# Reading a minibinder's interface with acyl carrier protein

A phenylalanine projects from a loop of this bacterial acyl carrier protein, and a 73-residue minibinder surrounds its ring with arginines and a tyrosine. The rest of the site mixes hydrophobic and largely acidic surface.

Target sequence: MPGIQETTEIEQTVRSILVTDLFVEVPEIGLDDGLRGIVGLDSLGFVELRVQCEDRFGVRISEKEFSPENFVSIRSISELVRRLQTGPAASGERDVTADRTPGGERSDAG

Starting binder: QLSRKTRRRIYKKFRKEFRKKIIKKFGVPEDMYEAIWKNSAEILKDYKKMRKKGKKLEKKEEKKEKKKKKKNN

A model of the two together, with the target as the first chain:
């Protein structure tokens, strides 16, 4: 999406998990930096990252959602979390009108 | 309450112990990248159990330290 370069709260939280809970030593992690390669996260780090994301964002990451493609970068994880927070994880209980803000406009205006 | 240095050491210790468990269980080398995705349900279950035990022990250690200080005071 053009026009937005700043991290949102989700991306900032994922980066914080990597630095604070997974002890990643890269001083600034780009949104598209490969977590396995550039960031250097090891195999079990991905398992911990999954657990931390579930805890911090209050979402459930299924076995199908725990995949190399979804966990390749901060951006991909953040997109997954965003989907889980607005989709089945909400179950309609958290948000009575879930599609009140159709995508493509408001999140990108910042 | 725990410092970053202590939390990092505890995390690395748990990671090391869990890696040994997975290597023994699945016969994979220390780099177990394929295993975490292919066997994710079993690995996550075991990981969460081990992680939960570690956090319980950390809380018990912290409470013991506070009780000791309270008794000495």
């Amino acid at each position: 999406m053009p026009g937005i370069q700043e991290t949102t709260e989700i991306e900032q939280t994922v980066r914080s998990i990597l630095v604070t809970d997974l002890f990643v030593e890269v001083p600034e992690i780009g949104l598209d930096d490969g977590l396995r390669g550039i960031v250097g996260l090891d195999s079990l780090g991905f398992v911990e990252l999954r657990v931390q994301c579930e805890d911090r964002f209050g979402v459930r990451i299924s076995e199908k959602e725990f995949s190399p493609e979804n966990f390749v970068s901060i951006r991909s994880i953040s997109e997954l979390v965003r989907r889980l927070q607005t989709g089945p994880a909400a179950s309609g209980e958290r948000d009575v009108t879930a599609d009140r803000t159709p995508g493509g406009e408001r999140s990108d205006a910042g | 309450q725990l410092s970053r240095k202590t939390r990092r050491r505890i995390y690395k210790k748990f990671r090391k112990e869990f890696r040994k468990k997975i290597i023994k269980k699945f016969g994979v080398p220390e780099d177990m990248y394929e295993a975490i995705w292919k066997n994710s349900a079993e690995i996550l279950k075991d990981y969460k159990k081990m992680r939960k035990k570690g956090k319980k022990l950390e809380k018990k250690e912290e409470k013991k330290e506070k009780k000791k200080k309270k008794k000495n005071n």

The structures here, and whether each substitution raises or lowers binding, are computed predictions that no measurement has confirmed.

That phenylalanine is target Phe23, held by Arg4, Arg7, Arg8 and Tyr11 of the binder's first helix, which also reaches target Asp42 and Leu44. The second helix follows the target from Ser43 to Glu54 and sets binder Trp37 against a patch formed by target Phe46, Phe66, Ser67, Pro68 and Phe71. Each design is made from, and compared with, the best so far, called the template.

## The aromatic patch and the Phe23 loop

W37F, in the second helix, leaves predicted binding about the same. The smaller ring loses target Phe71 but keeps the rest of the patch, and binder Tyr33 now meets target Pro68. A single ring seems sufficient, though the template keeps its tryptophan.

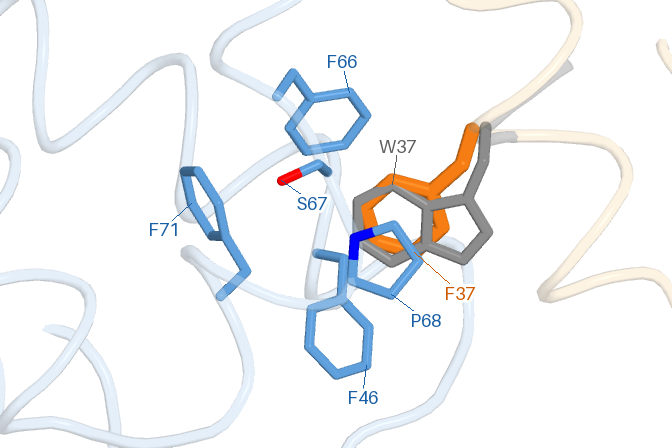
W37F is shown with the old side chain in gray, the new one in orange, and target Phe46, Phe66, Ser67, Pro68 and Phe71 in blue. These views use one predicted model apiece and draw its polar contacts as dashes; some don't hold up in repeat predictions, and the text doesn't count them.

Y11Q, in the first helix, is predicted to be harmless. Tyrosine lies against target Leu22, Phe23 and Glu48, whereas glutamine reaches only Phe23. Glu48 also changes its salt-bridge partner from binder Arg51 to Arg15, a rearrangement that may cushion the loss. The substitution is not kept.

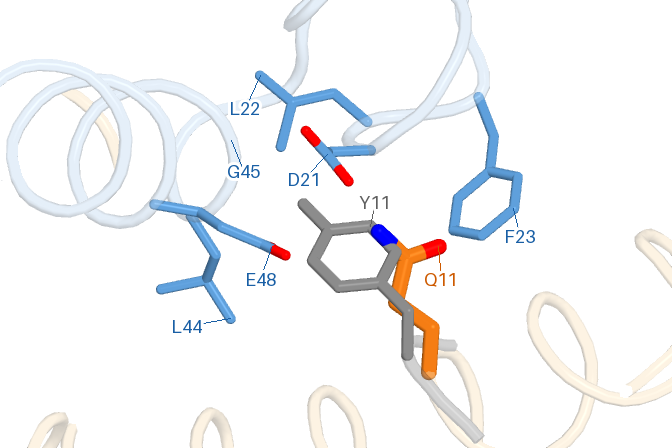
Y11Q is shown near target Leu22, Phe23, Leu44 and Glu48.

R8W, a turn earlier, comes out level in the prediction and is also set aside. Tryptophan rests on target Phe23 as arginine does, but cannot form the salt bridge to target Glu25. Either that charge pair contributes little or the broad ring makes up for it.

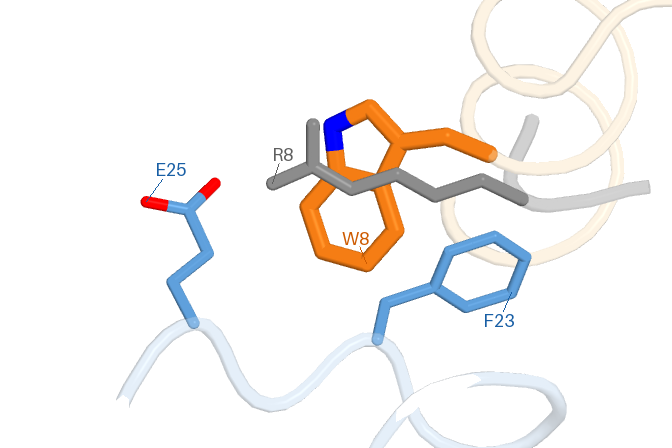
R8W appears beside target Phe23 and Glu25.

W37V is predicted to diminish binding and is dropped. Where tryptophan spans the aromatic patch, valine only grazes target Phe66, and neighboring binder Ile36 loses target Phe46. The short, branched side chain probably leaves too much of this surface uncovered: being hydrophobic is of little use without reach.

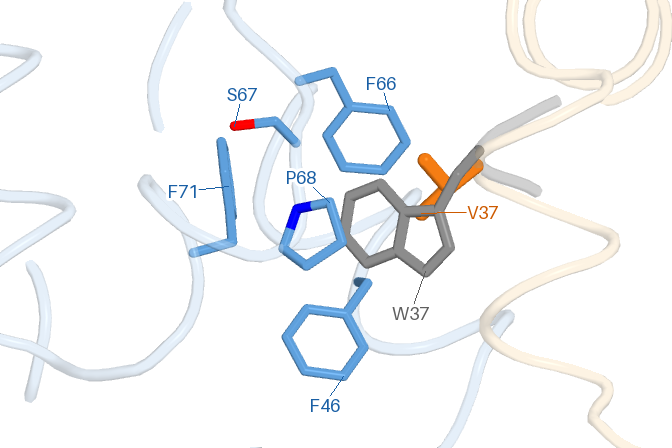
W37V is shown with target Phe46, Phe66, Ser67, Pro68 and Phe71.

Y11M with W37Y makes little difference to predicted binding, so the template stands. Met11 retains only target Phe23, while Tyr37 covers target Phe66, Ser67 and Pro68 but misses Phe46 and Phe71. Binder Tyr33 trades its backbone hydrogen bond with target Ser43 for a bond to the Leu41 backbone and settles against Asp42 and Ser43, which may offset the losses.

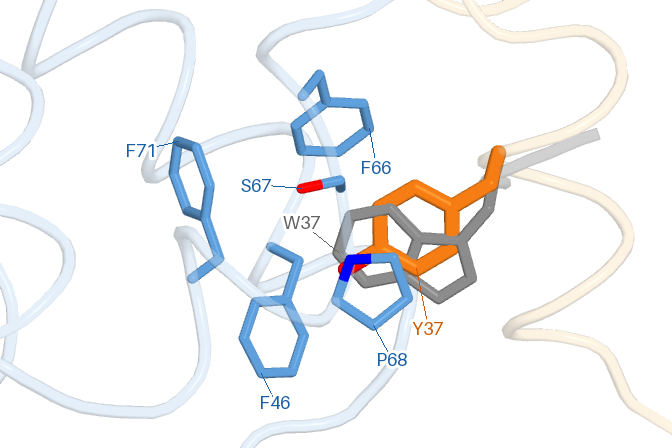
W37Y appears with target Phe46, Phe66, Ser67, Pro68 and Phe71.

## The acidic residues from Asp42 to Asp55

K48R with R51G, farther along the second helix, is neutral in the prediction and is not adopted. Arg48 keeps lysine's salt bridge to target Glu54, adds one to Asp55 and touches Val51. Gly51 gives up arginine's contacts with target Glu48 and Val51, including a salt bridge. Gain and loss may cancel, but neither substitution is tested alone.

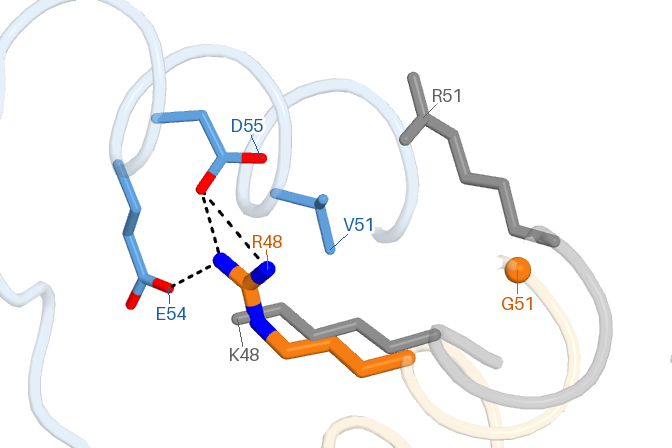
K48R and R51G are shown near target Val51, Glu54 and Asp55, with the old binder overlaid on the new pose.

R15Q, in the first helix, is predicted to boost binding and becomes part of the template. Arginine touches target Leu44 and forms a salt bridge with Asp42; glutamine keeps only Leu44, and binder Met32 loses its own contact with that leucine. Contacts are only lost, so they do not explain the gain. Perhaps a neutral side chain is easier to shield from water beside a leucine than a charged one.

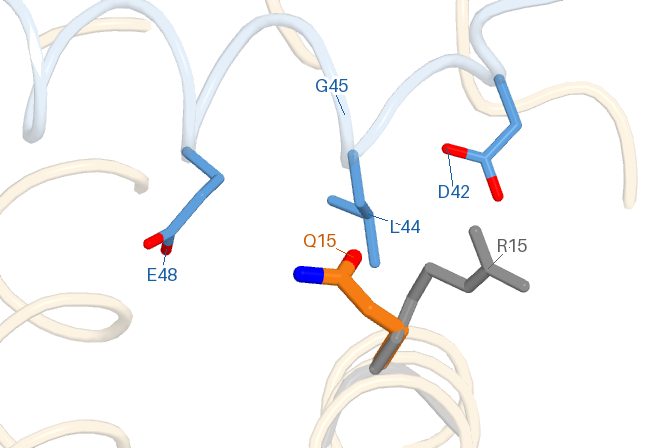
R15Q is shown among target Asp42, Leu44, Gly45 and Glu48.

## The first helix across Phe23 and Leu44

Y11M, now alone and on the Gln15 template, comes out behind in the prediction and is discarded. Methionine reaches target Phe23 and Glu48 but loses Leu22, suggesting that a flexible chain fills this space less well than a flat ring. Since Y11Q and the earlier pair containing Y11M are tolerated, the cost seems to depend on the surrounding binder residues, possibly including position 15.

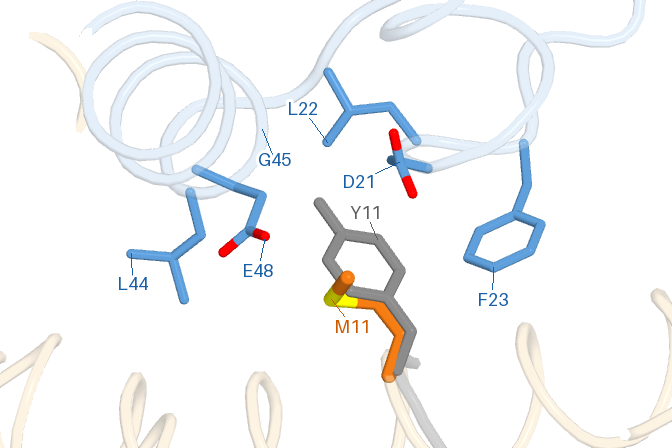
Y11M appears near target Leu22, Phe23, Leu44 and Glu48.

Y11F has no clear effect on predicted binding. Phenylalanine preserves tyrosine's contacts with target Leu22, Phe23 and Glu48, which suggests that the ring does the work and the hydroxyl is dispensable. Tyr11 stays in the template.

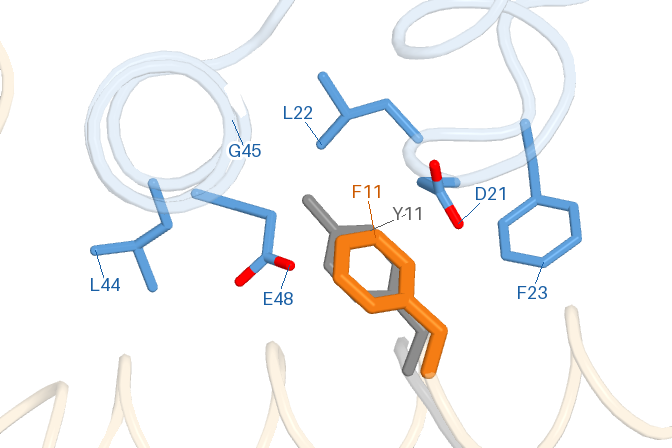
Y11F is shown with target Leu22, Phe23, Leu44 and Glu48.

R4M, near the start of the first helix, is predicted to be harmless but is not kept. Methionine stays against target Phe23 and loses arginine's hydrogen bond to the Val19 backbone. Binder Arg7 gains a salt bridge with target Asp21, which might compensate.

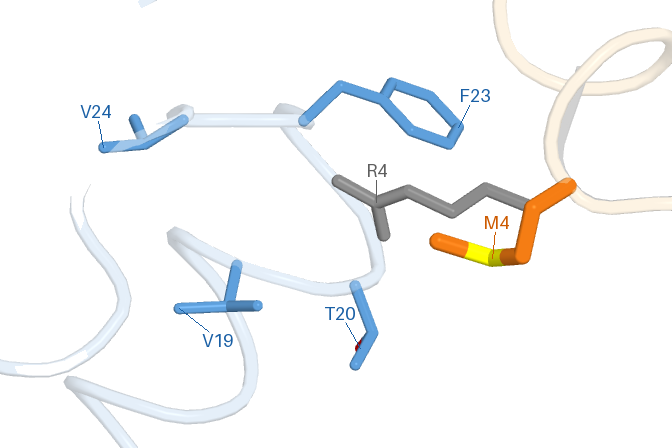
R4M appears beside target Val19, Thr20, Phe23 and Val24.

R8Y with Y11V is predicted to be harmful, and the template is unchanged. Both new side chains touch target Phe23, but Tyr8 lacks the salt bridge to Glu25, and Val11 falls short of Leu22 and Glu48. The earlier tolerance of R8W makes the missing ring at position 11 the likelier cause, although this design cannot separate the two.

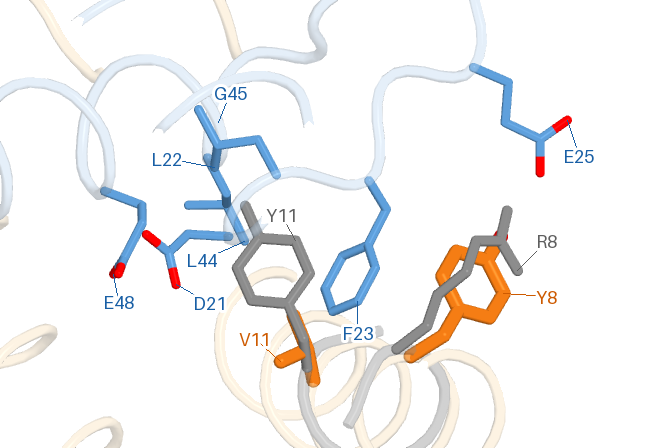
R8Y and Y11V are shown near target Leu22, Phe23, Glu25 and Glu48.

With Q15M, predicted binding holds steady, and Gln15 remains. Methionine lies against target Leu44 just as glutamine does, while binder Tyr11 loses touch with target Glu48. That a polar and a nonpolar side chain fare alike suggests that shedding arginine's charge or bulk matters more than gaining an amide.

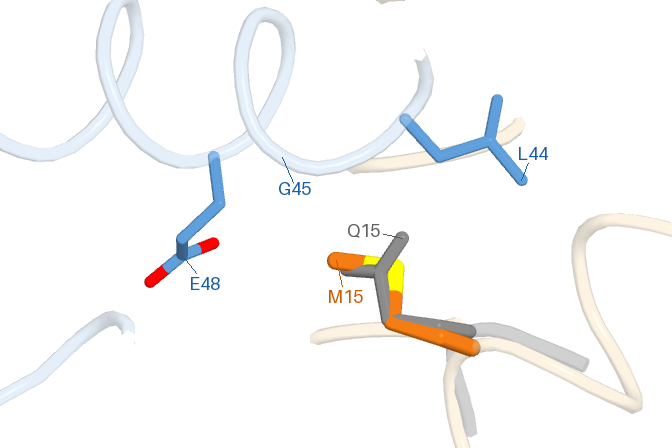
Q15M appears with target Leu44, Gly45 and Glu48.

R4L comes out even with the template in the prediction and is not carried forward. Leucine keeps target Phe23 and gives up the hydrogen bond to the Val19 backbone, this time with no new contact elsewhere. Nonpolar contact with the ring therefore seems enough at position 4.

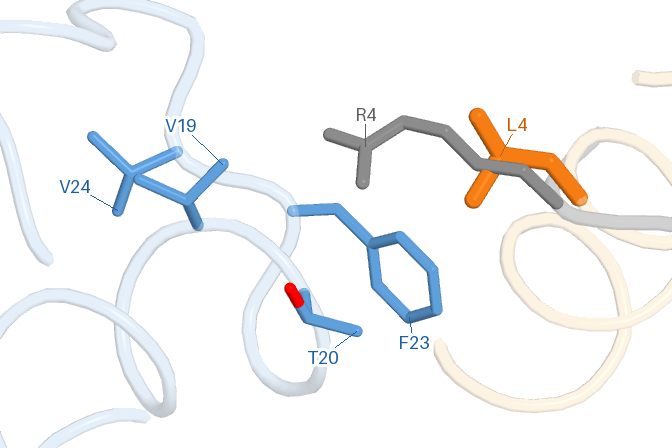
R4L is shown beside target Val19, Thr20, Phe23 and Val24.

## The two helices and the surface around Phe66

Y11F with W37Y leaves predicted binding essentially unchanged and is set aside. Phe11 keeps the contacts of the tyrosine it replaces. Tyr37 again holds target Phe66, Ser67 and Pro68 without Phe46 or Phe71, and binder Tyr33 again bonds to the backbone of target Leu41. Both positions appear to accept a different aromatic ring.

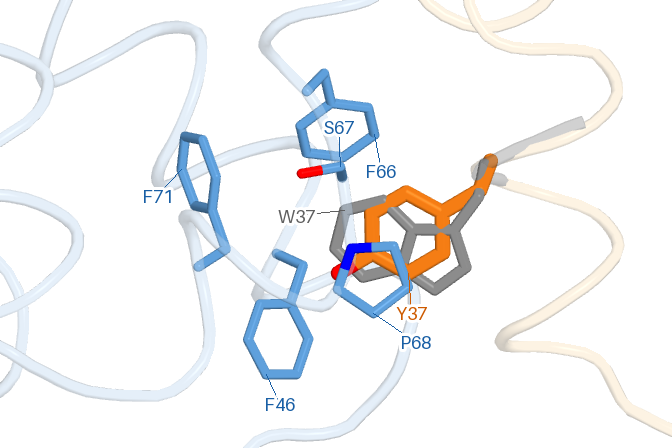
W37Y is shown near target Phe46, Phe66, Ser67, Pro68 and Phe71.

K20R, later in the first helix, is predicted to be neutral, and Lys20 stays. Neither side chain makes lasting contact with the target and the positive charge is conserved, so the interface has little reason to respond.

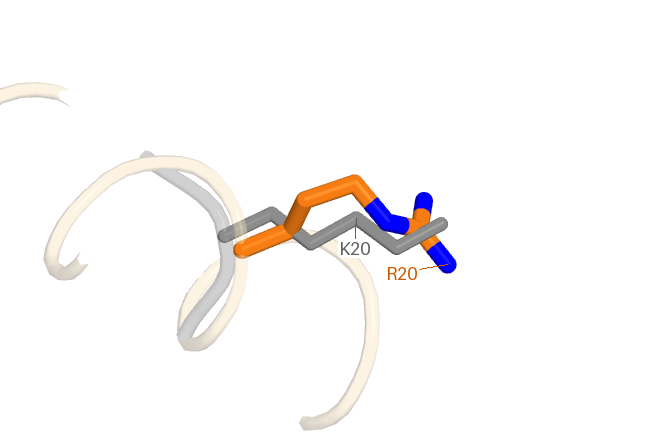
K20R is shown with no target residue near enough to draw.

S40Y, in the second helix, is predicted to diminish binding and is rejected. Serine touches only target Phe66, while tyrosine also lies against Arg50 and Glu63 and hydrogen-bonds to Arg50. Binder Ile36 loses target Phe46, but it does so in neutral designs too, so the contacts offer no clear explanation. The large ring may crowd a spot where the helix runs close to the target.

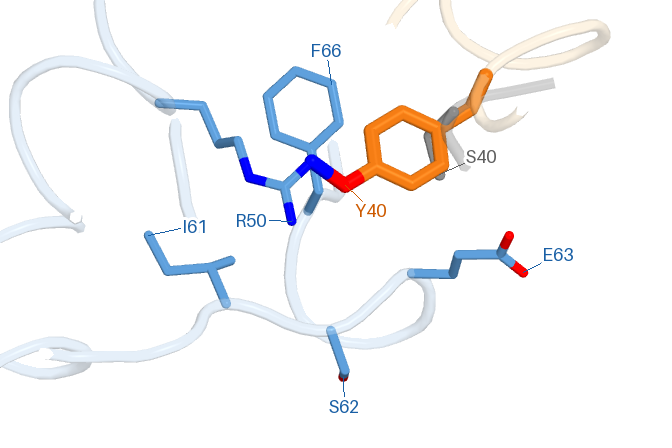
S40Y appears among target Arg50, Ile61, Ser62, Glu63 and Phe66.

W37F with G54M, both in the second helix, comes out ahead in the prediction and becomes the template. Phe37 now covers the same patch as tryptophan, including target Phe71. Binder Tyr33 gains target Pro68, and binder Ile36 exchanges target Ser43 and Phe46 for Phe66. Position 54 makes no lasting target contact before or after, but methionine favors a helix more than glycine does and may steady this one. W37F alone is neutral on the starting template and G54M is never tested alone, so the credit belongs to the pair.

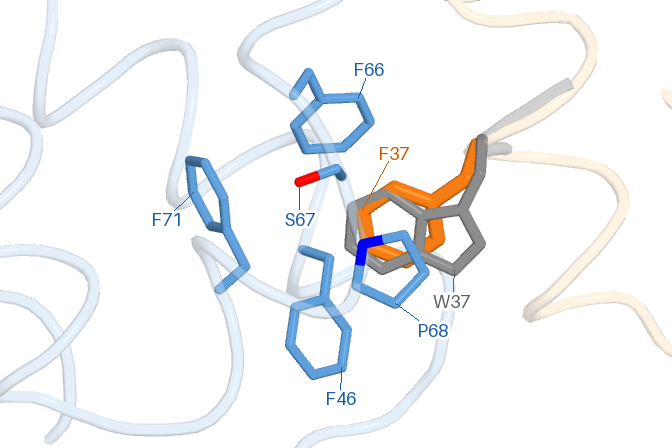
W37F is shown with target Phe46, Phe66, Ser67, Pro68 and Phe71.

## The interface as a whole

The best design carries R15Q, W37F and G54M. It comes out far ahead of the starting binder in the prediction, and its interface is modelled with confidence.

Final binder: QLSRKTRRRIYKKFQKEFRKKIIKKFGVPEDMYEAIFKNSAEILKDYKKMRKKMKKLEKKEEKKEKKKKKKNN

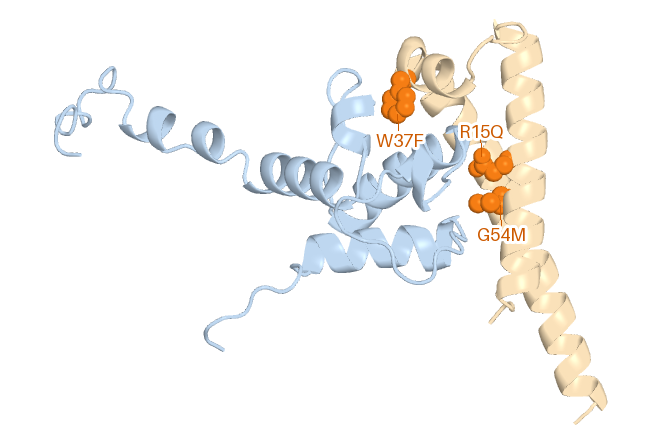
The final complex shows the target in pale blue and the binder in pale orange, with side chains that differ from the start as orange spheres.

The predictions favor aromatic rings at two binder positions. Position 37 needs enough reach for the patch around target Phe66 and Pro68: tryptophan, phenylalanine and tyrosine are all accepted, and the best design pairs phenylalanine with Met54. Position 11, against target Leu22, Phe23 and Glu48, does equally well with tyrosine or phenylalanine.

Beside target Leu44, position 15 fares better with an uncharged side chain, glutamine or methionine, even at the price of a salt bridge. Positions 4 and 8 are more forgiving, accepting single substitutions that keep contact with target Phe23.

The predictions argue against a short side chain such as valine at position 37, against removing the ring at position 11 once Gln15 is present, and against replacing the small Ser40 with a bulky tyrosine. On this target they appear to reward side chains that fit the hydrophobic surfaces more than they reward extra polar contacts.